Target, a TerD family protein from Pseudomonas: MQISQGQRIPLSNLIQGRTLSVAIQIKSSPTVDLACFALDAFGKLSDARNLIFYNQRISPCGSLRQVGAQFSLKLSGLPSSIERLVFTASIDGEGAMGNIRPSTFVIKDRTGEVVATCPFAGNIFGAEKSIMVADLYREDGHWHLASNLQGFNEDLTALVRHYGGRC

Starting binder, a nanobody (VHH) of 121 residues: QVQLQESGGGLVQAGGSLRLSCTYSGQISPTGLFGWFRQAPGKERETVATINSLVGVIQYADAVKGRFTISRDNAKDTVYLEMNSLKPEDTAVYYCASNRPGKGGELTYNWGQGTQVTVSS

Folding the sequences together gives this model.
Amino acid sequence: MQISQGQRIPLSNLIQGRTLSVAIQIKSSPTVDLACFALDAFGKLSDARNLIFYNQRISPCGSLRQVGAQFSLKLSGLPSSIERLVFTASIDGEGAMGNIRPSTFVIKDRTGEVVATCPFAGNIFGAEKSIMVADLYREDGHWHLASNLQGFNEDLTALVRHYGGRC
Amino acid sequence: QVQLQESGGGLVQAGGSLRLSCTYSGQISPTGLFGWFRQAPGKERETVATINSLVGVIQYADAVKGRFTISRDNAKDTVYLEMNSLKPEDTAVYYCASNRPGKGGELTYNWGQGTQVTVSS
């Protein structure tokens, strides 16, 4: 299934159960740092150990794990306070998201089969250093995928501050 | 271009205490890990304690938990390792390091020269 920018889809339309992977494949000359923010109902990173990125690759419960460009998710294992997972990409150093080449993010089921693909490229961005790529969020006990692909001028440090991960 | 310099190592009796300091210069990645690592003779280098620059999360190896404390003073560009209740098994060269992502998703580490800690029985 191909997904467009700004689309919202019940996760049950894509996978059975609550085990999946999100892979974010950005073609960029500068290094791109990927992150997953696990947020509470107030949109805050109440436990900073639930920010998953290259230097903190496994959540305390083991339900969120990053290997390379892929996040493995066991949604049933998340603390009940977690309502939203936000997946971001940030350029490390000099560069802009407007200069990335054709890129994609994909949803894989528990067997590793690609069940959704969302292509994108630099033409939808400008000087932004970061992208909010996608959200997984819980609504009435059901998970949904939103393909945001929203550029931000802020870097990863500013996003952490925004979500309350540190002062 | 990150440069790291350890100090504070030495000889101490079992049960004693030491405080290691690591001063750094150059541009530290704001998303980088800063940490203390150690290598005993004939053994692989192992993680002792880390502090995550991005979120401030501290982690310790099980063998040192409750005995060692890592802290960072950003105003002095210094990271400390306070080591209490030292055991002969803590004898090693202690290294301070910081990292950033490299090309291809590999982590790139900048290492200090190391400081010897010797704990006598």

The site on the target consists mainly of loops, notably the stretch from Ala48 to Gln56, flanked by a helix bearing Leu156, Thr157 and Val160. Residues are numbered sequentially along each chain, not by an antibody scheme. Every structure and binding outcome described here comes from computation, and none has been measured.

All three binding loops of the starting nanobody meet this site. In CDR1, Thr31 hydrogen bonds to the target's Tyr54 and Asn55. CDR2 lays Leu54, Val55 and Val57 against a largely nonpolar surface. CDR3 covers the target's Tyr54, and its Asn99 hydrogen bonds to the target's Asn55. Each variant is built on, and compared with, the best design so far, called the reference.

## Variant 1: L33A

The mutation shortens Leu33 in CDR1, which only grazes the target's Asn55. The variant's predicted grip on the target is no tighter or looser than before.

Alanine packs against Asn55, while the binder's Asn52 and Val57 reach the target's Gln56 and the backbone of its Gly105 hydrogen bonds to the target's Arg57. These additions bring no net benefit, and the leucine's bulk seems dispensable here. The starting design remains the reference.

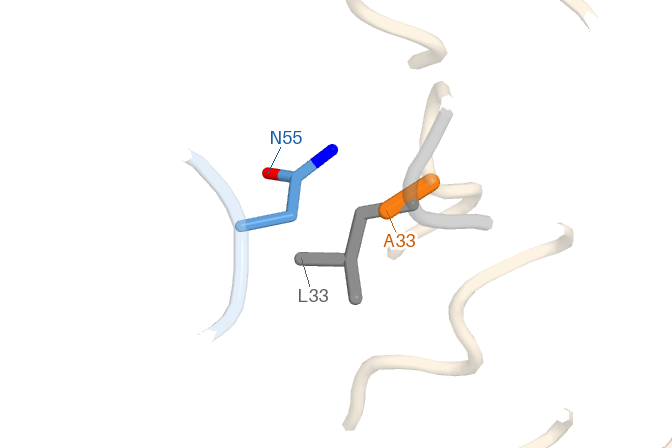
L33A beside the target's Asn55, with the old side chain in gray, the new one in orange and target residues in blue. In every panel, a dashed line is a polar contact in that particular model; the text counts only contacts that most of the models share.

## Variant 2: L54D

Leu54 in CDR2 rests against the target's Leu51, Phe53, Leu156, Thr157 and Val160. With aspartate in its place, the variant is set against the reference, and its predicted binding is far inferior.

No reliable bound arrangement emerges. The likely reason is that a carboxylate would have to shed its water to enter a hydrophobic pocket that offers little in return. Leucine stays.

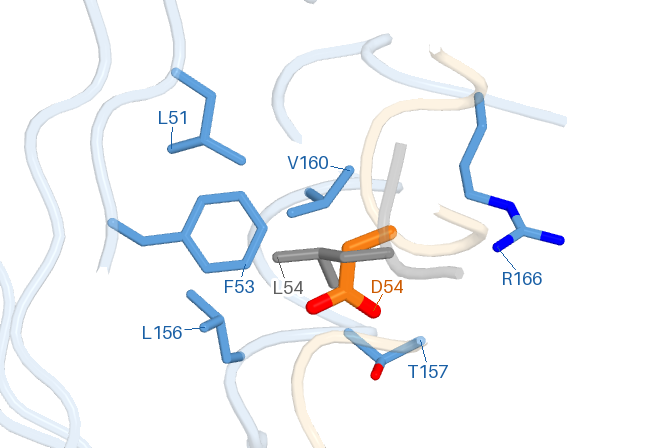
L54D, with the variant laid onto the earlier design's pose, among the target's Leu51, Phe53, Leu156, Thr157, Val160 and Arg166.

## Variant 3: L54I and G102S

The same leucine becomes isoleucine, and Gly102 in CDR3, which brushes the target's Thr31, becomes serine. The computed result for binding is a large loss relative to the reference.

The model cannot place this binder with confidence. Isoleucine is as hydrophobic as leucine but branches closer to the backbone, so it may fit the pocket poorly. The serine could also be responsible, and neither mutation is kept.

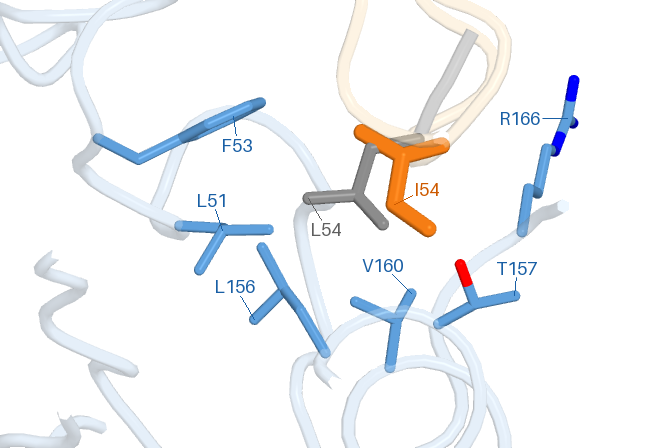
L54I with the target's Leu51, Phe53, Leu156, Thr157, Val160 and Arg166.

## Variant 4: G32A and G102L

Two binder glycines acquire side chains: Gly32 in CDR1, at the fringe of the target's Tyr54 and Asn55, and Gly102, near the target's Thr31. The prediction reads as a probable gain in affinity.

Ala32 remains marginal and Leu102 finds no lasting partner, but their surroundings shift. The binder's Thr31 now packs against the target's Phe53, and its Lys103 hydrogen bonds to the backbone of the target's Ser28. In CDR2, Val55 trades the target's Leu51 for Val160, and Leu54 leaves Thr157. Replacing glycines may restrict the loops to shapes that suit the site, though the credit cannot be divided between the mutations. Both enter the reference.

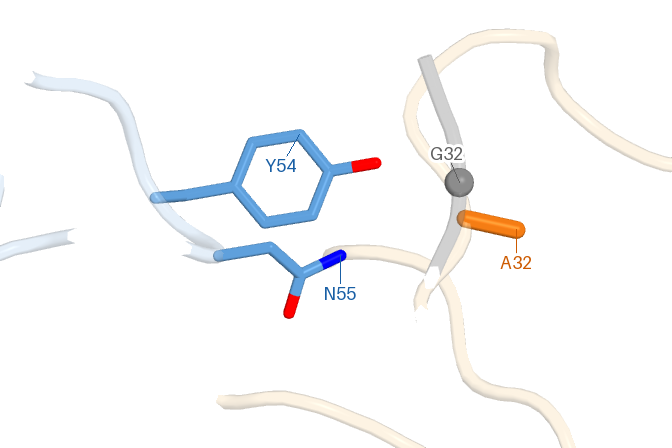
G32A beside the target's Tyr54 and Asn55.

## Variant 5: N52I

Asn52 in CDR2, a polar residue lying against the target's Phe53, becomes isoleucine. By prediction, this variant should bind about as well as the reference.

Isoleucine touches both Phe53 and Asn55. The binder's Leu54 regains the target's Thr157 but loses Leu51, its Val55 moves from Val160 back to Leu51, and its Leu33 parts from Asn55. A nonpolar group ought to suit the aromatic ring, but displacement of its neighbours may cancel the advantage. The reference is unchanged.

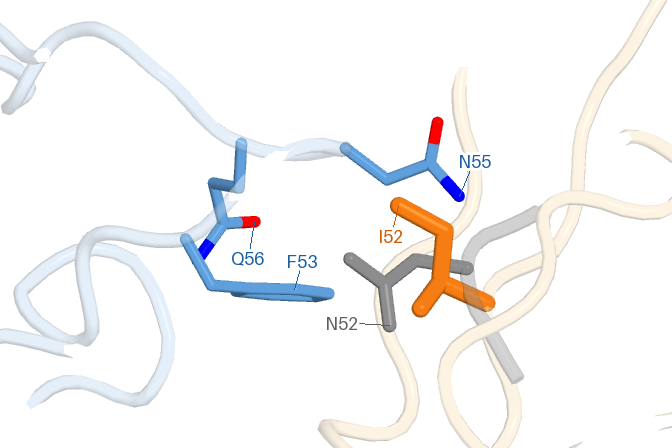
N52I with the target's Phe53, Asn55 and Gln56.

## Variant 6: L107W

Leu107 in CDR3 leans on the target's Tyr54. Introducing tryptophan here brings a steep decline in predicted binding.

The indole keeps Tyr54 and extends to the target's Arg57, while the binder's Val55 loses the target's Val160. These contacts hardly explain so large a drop, although the bulky ring may disturb the seating of the loop. Leucine is retained.

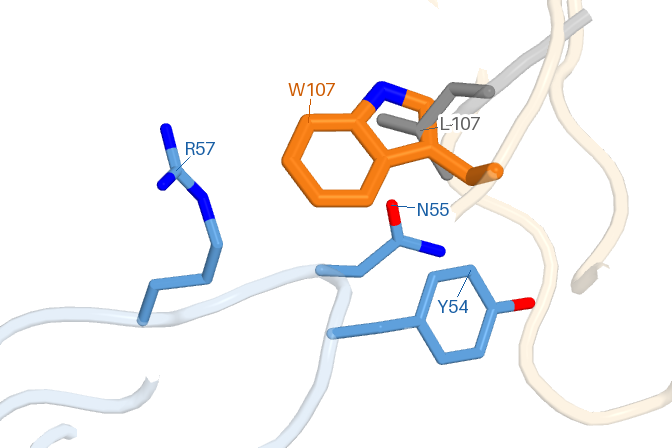
L107W with the target's Tyr54, Asn55 and Arg57.

## Variant 7: L54F and V57I

Two CDR2 side chains grow: Leu54, held by the target's Leu51, Phe53, Leu156 and Val160, and Val57, which lies along the target's Ala48, Arg49 and Gln56. The variant's modelled hold on the target is much looser than before.

There is no dependable bound structure to inspect. Both mutations preserve hydrophobicity, so crowding is a plausible cause, perhaps from the rigid phenyl ring. Their effects cannot be separated, and both are dropped.

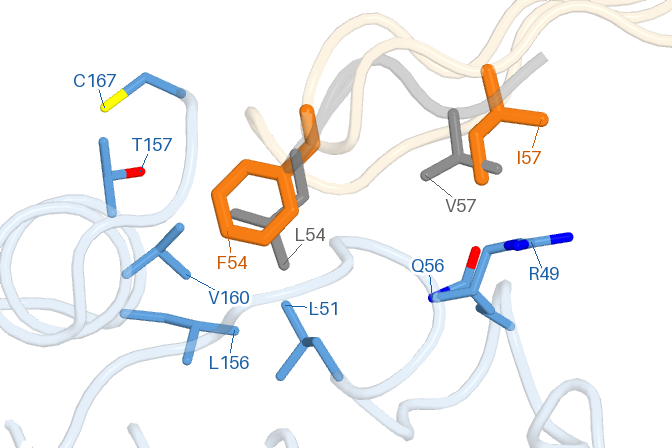
L54F and V57I with the target's Arg49, Leu51, Gln56, Leu156, Thr157, Val160 and Cys167.

## Variant 8: N52V

The binder's Asn52, still against the target's Phe53, now becomes valine. Compared with the reference, the variant's computed binding is superior.

Valine keeps the Phe53 contact. As with isoleucine, the binder's Leu54 recovers the target's Thr157 and its Val55 exchanges Val160 for Leu51. This time, however, Leu54 holds on to Leu51 and the binder's Leu33 stays on Asn55. Being one carbon smaller, valine probably gives the ring a nonpolar partner without jostling nearby residues. N52V is carried forward.

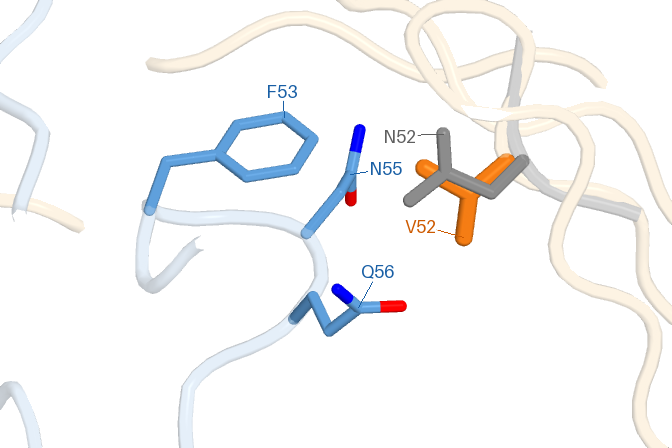
N52V with the target's Phe53, Asn55 and Gln56.

## Variant 9: A32S and P101V

Ala32 in CDR1, in faint contact with the target's Tyr54 and Asn55, becomes serine. Pro101 in CDR3, which packs against Tyr54, becomes valine. The predicted effect on binding is a loss relative to the reference.

Each new residue touches the same partners as the old one, so the contacts leave the result unexplained. A hydroxyl with no partner or an altered backbone preference in CDR3 could contribute. Neither mutation is adopted.

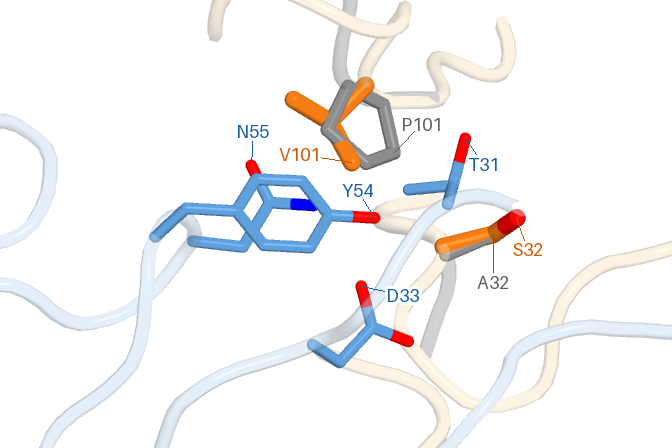
P101V and A32S with the target's Thr31, Asp33, Tyr54 and Asn55.

## Variant 10: L33A and K103T

The binder's Leu33, now packed against the target's Asn55, again becomes alanine. Lys103 in CDR3, which in this reference skims the target's Ser28, Ser29 and Pro30, becomes threonine. The model points to a probable large loss in affinity.

Ala33 still meets Asn55, but Thr103 has no consistent contact, and the binder's Val57 loses the target's Gln56. Because L33A alone was neutral earlier, suspicion falls on K103T: threonine lacks the reach that lets lysine hydrogen bond to this loop's backbone in some models. That earlier test used a different background, so the attribution is tentative. The reference stands.

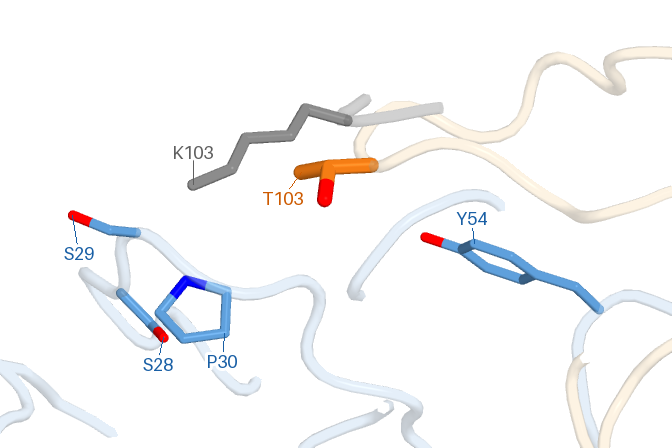
K103T with the target's Ser28, Ser29, Pro30 and Tyr54.

## Variant 11: V55F

Val55 in CDR2, which sits on the target's Ala48 and Leu51, becomes phenylalanine. This variant is expected to bind far less tightly than the reference.

The ring keeps both partners and adds the target's Phe53 and Val160. Meanwhile the binder's Leu54 loses Leu51 and Phe53, and its Val57 loses Ala48. The larger side chain appears to win its contacts by pushing its neighbours out of theirs. Valine stays.

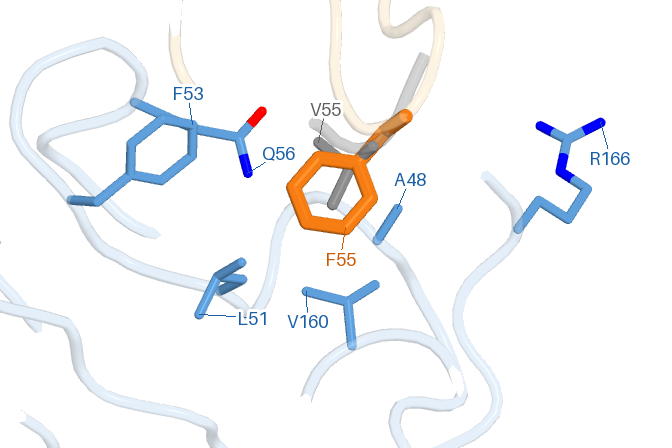
V55F with the target's Ala48, Leu51, Phe53, Gln56, Val160 and Arg166.

## Variant 12: V55P

The same valine, on the target's Ala48 and Leu51, is replaced by proline. What follows is a sharp fall in computed binding.

Proline touches Ala48, Leu51 and Phe53, but the binder's Leu54 comes off Leu51, its Val52 off Phe53, and its Thr31 no longer packs against the target's Tyr54. Proline constrains the backbone and removes an amide hydrogen, which may reshape the CDR2 turn. Like phenylalanine, it seems to unseat Leu54, and it is not kept.

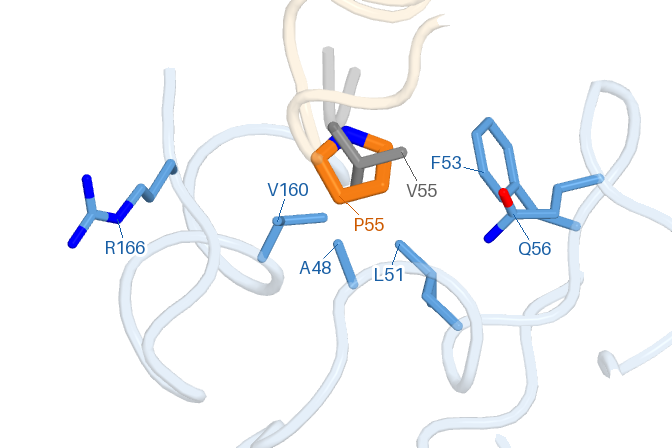
V55P with the target's Ala48, Leu51, Phe53, Gln56, Val160 and Arg166.

## Variant 13: L107K

The binder's Leu107, against the target's Tyr54, becomes lysine. The variant's predicted grip is looser than that of the reference.

Lysine still packs against Tyr54 and adds a backbone hydrogen bond to it. However, the binder's Thr31 gives up its packing and one hydrogen bond with that tyrosine while gaining the target's Asp33, and the binder's Leu54 loses Thr157. Together with the tryptophan result, this suggests that a moderate aliphatic side chain best preserves the arrangement around Tyr54. The reference keeps leucine.

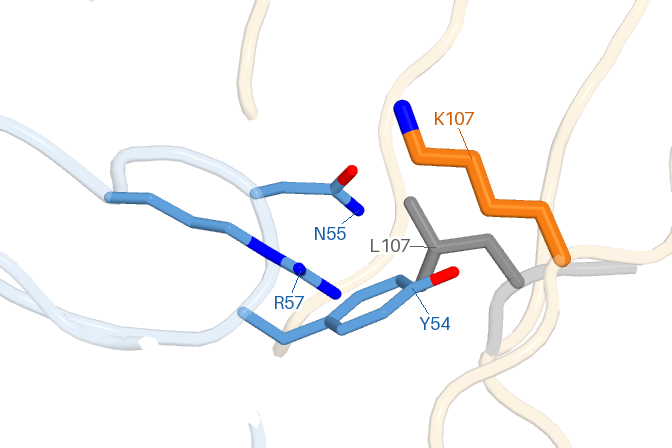
L107K with the target's Tyr54, Asn55 and Arg57.

## Variant 14: P101R

Pro101 in CDR3, resting on the target's Tyr54, becomes arginine. Set against the reference, the variant comes out ahead in predicted binding.

Arginine packs against the same tyrosine, and the only other change is that the binder's Leu54 slips off the target's Thr157. The contacts do not account for the gain. Arginine's long chain may cover the ring well, or its positive charge may suit the region around the target's Asp33, though no salt bridge is seen. P101R joins the reference.

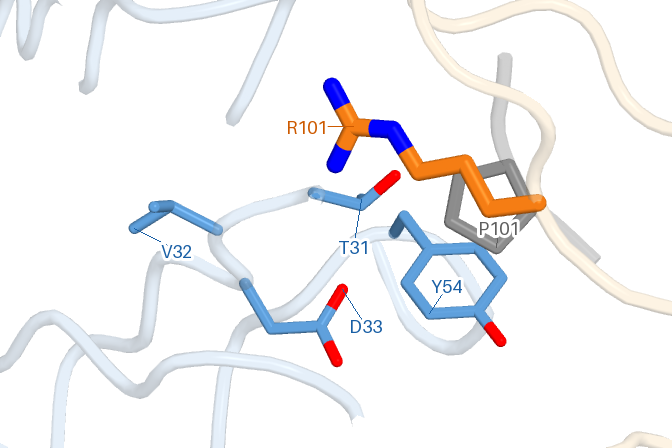
P101R with the target's Thr31, Val32, Asp33 and Tyr54.

## Variant 15: L54Q

The binder's Leu54, enclosed by the target's Leu51, Phe53, Leu156 and Val160, becomes glutamine. In the model, binding shows a large loss relative to the reference.

Glutamine abandons the pocket and touches the target's Cys167 instead. The binder's Val55 loses Ala48, while its Pro30 and Thr31 meet the target's Thr157 and Leu156, suggesting a shifted pose. Together with aspartate, this implies that the pocket disfavors polar groups even when they carry no charge. The mutation is discarded.

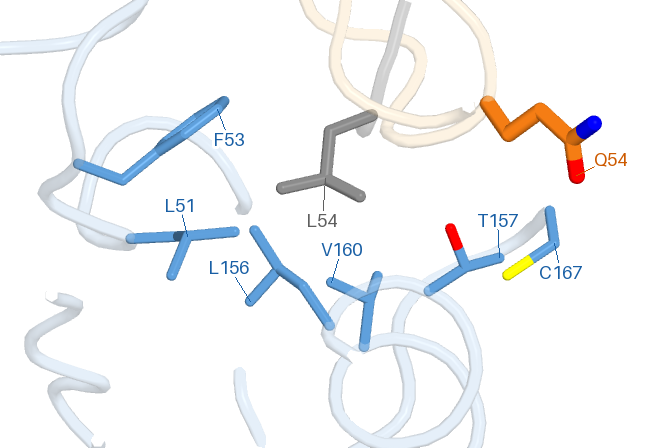
L54Q with the target's Leu51, Phe53, Leu156, Thr157, Val160 and Cys167.

## The resulting design

The best design overall is variant 14, which carries G32A, N52V, P101R and G102L. It is predicted to bind far better than the starting nanobody, and its interface is modelled with confidence.

Final sequence: QVQLQESGGGLVQAGGSLRLSCTYSGQISPTALFGWFRQAPGKERETVATIVSLVGVIQYADAVKGRFTISRDNAKDTVYLEMNSLKPEDTAVYYCASNRRLKGGELTYNWGQGTQVTVSS

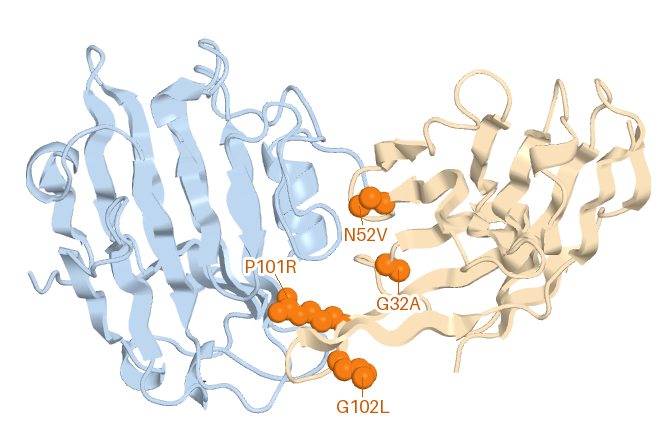
The whole final complex, with the target in pale blue, the binder in pale orange and the side chains that differ from the start as orange spheres.

## What the target wants

The predictions favor a closely fitted, nonpolar CDR2. Leucine at binder position 54 occupies the pocket formed by the target's Leu51, Phe53, Leu156 and Val160. Polar replacements fare very badly, as do isoleucine and phenylalanine, although those two appear only alongside other mutations. Valines complete the surface: position 52 on the target's Phe53, position 55 on Ala48 and Leu51, and position 57 on Ala48, Arg49 and Gln56.

The second focus is the target's Tyr54 and Asn55. Here the favored design supplies hydrogen bonds from Thr31 and Asn99, neither of which is varied, and covers the tyrosine with Arg101 and Leu107. It also keeps the long Lys103, which reaches the backbone of the target's Ser29, and has alanine and leucine in place of the glycines at 32 and 102, a benefit seen only as a pair. Position 33 appears more tolerant.

The predictions argue against polarity at binder position 54, an aromatic ring or proline at 55, tryptophan or lysine at 107, and probably a short side chain at 103. At this site, a residue that gains contacts while displacing its neighbours tends to bring no predicted benefit, and often a loss.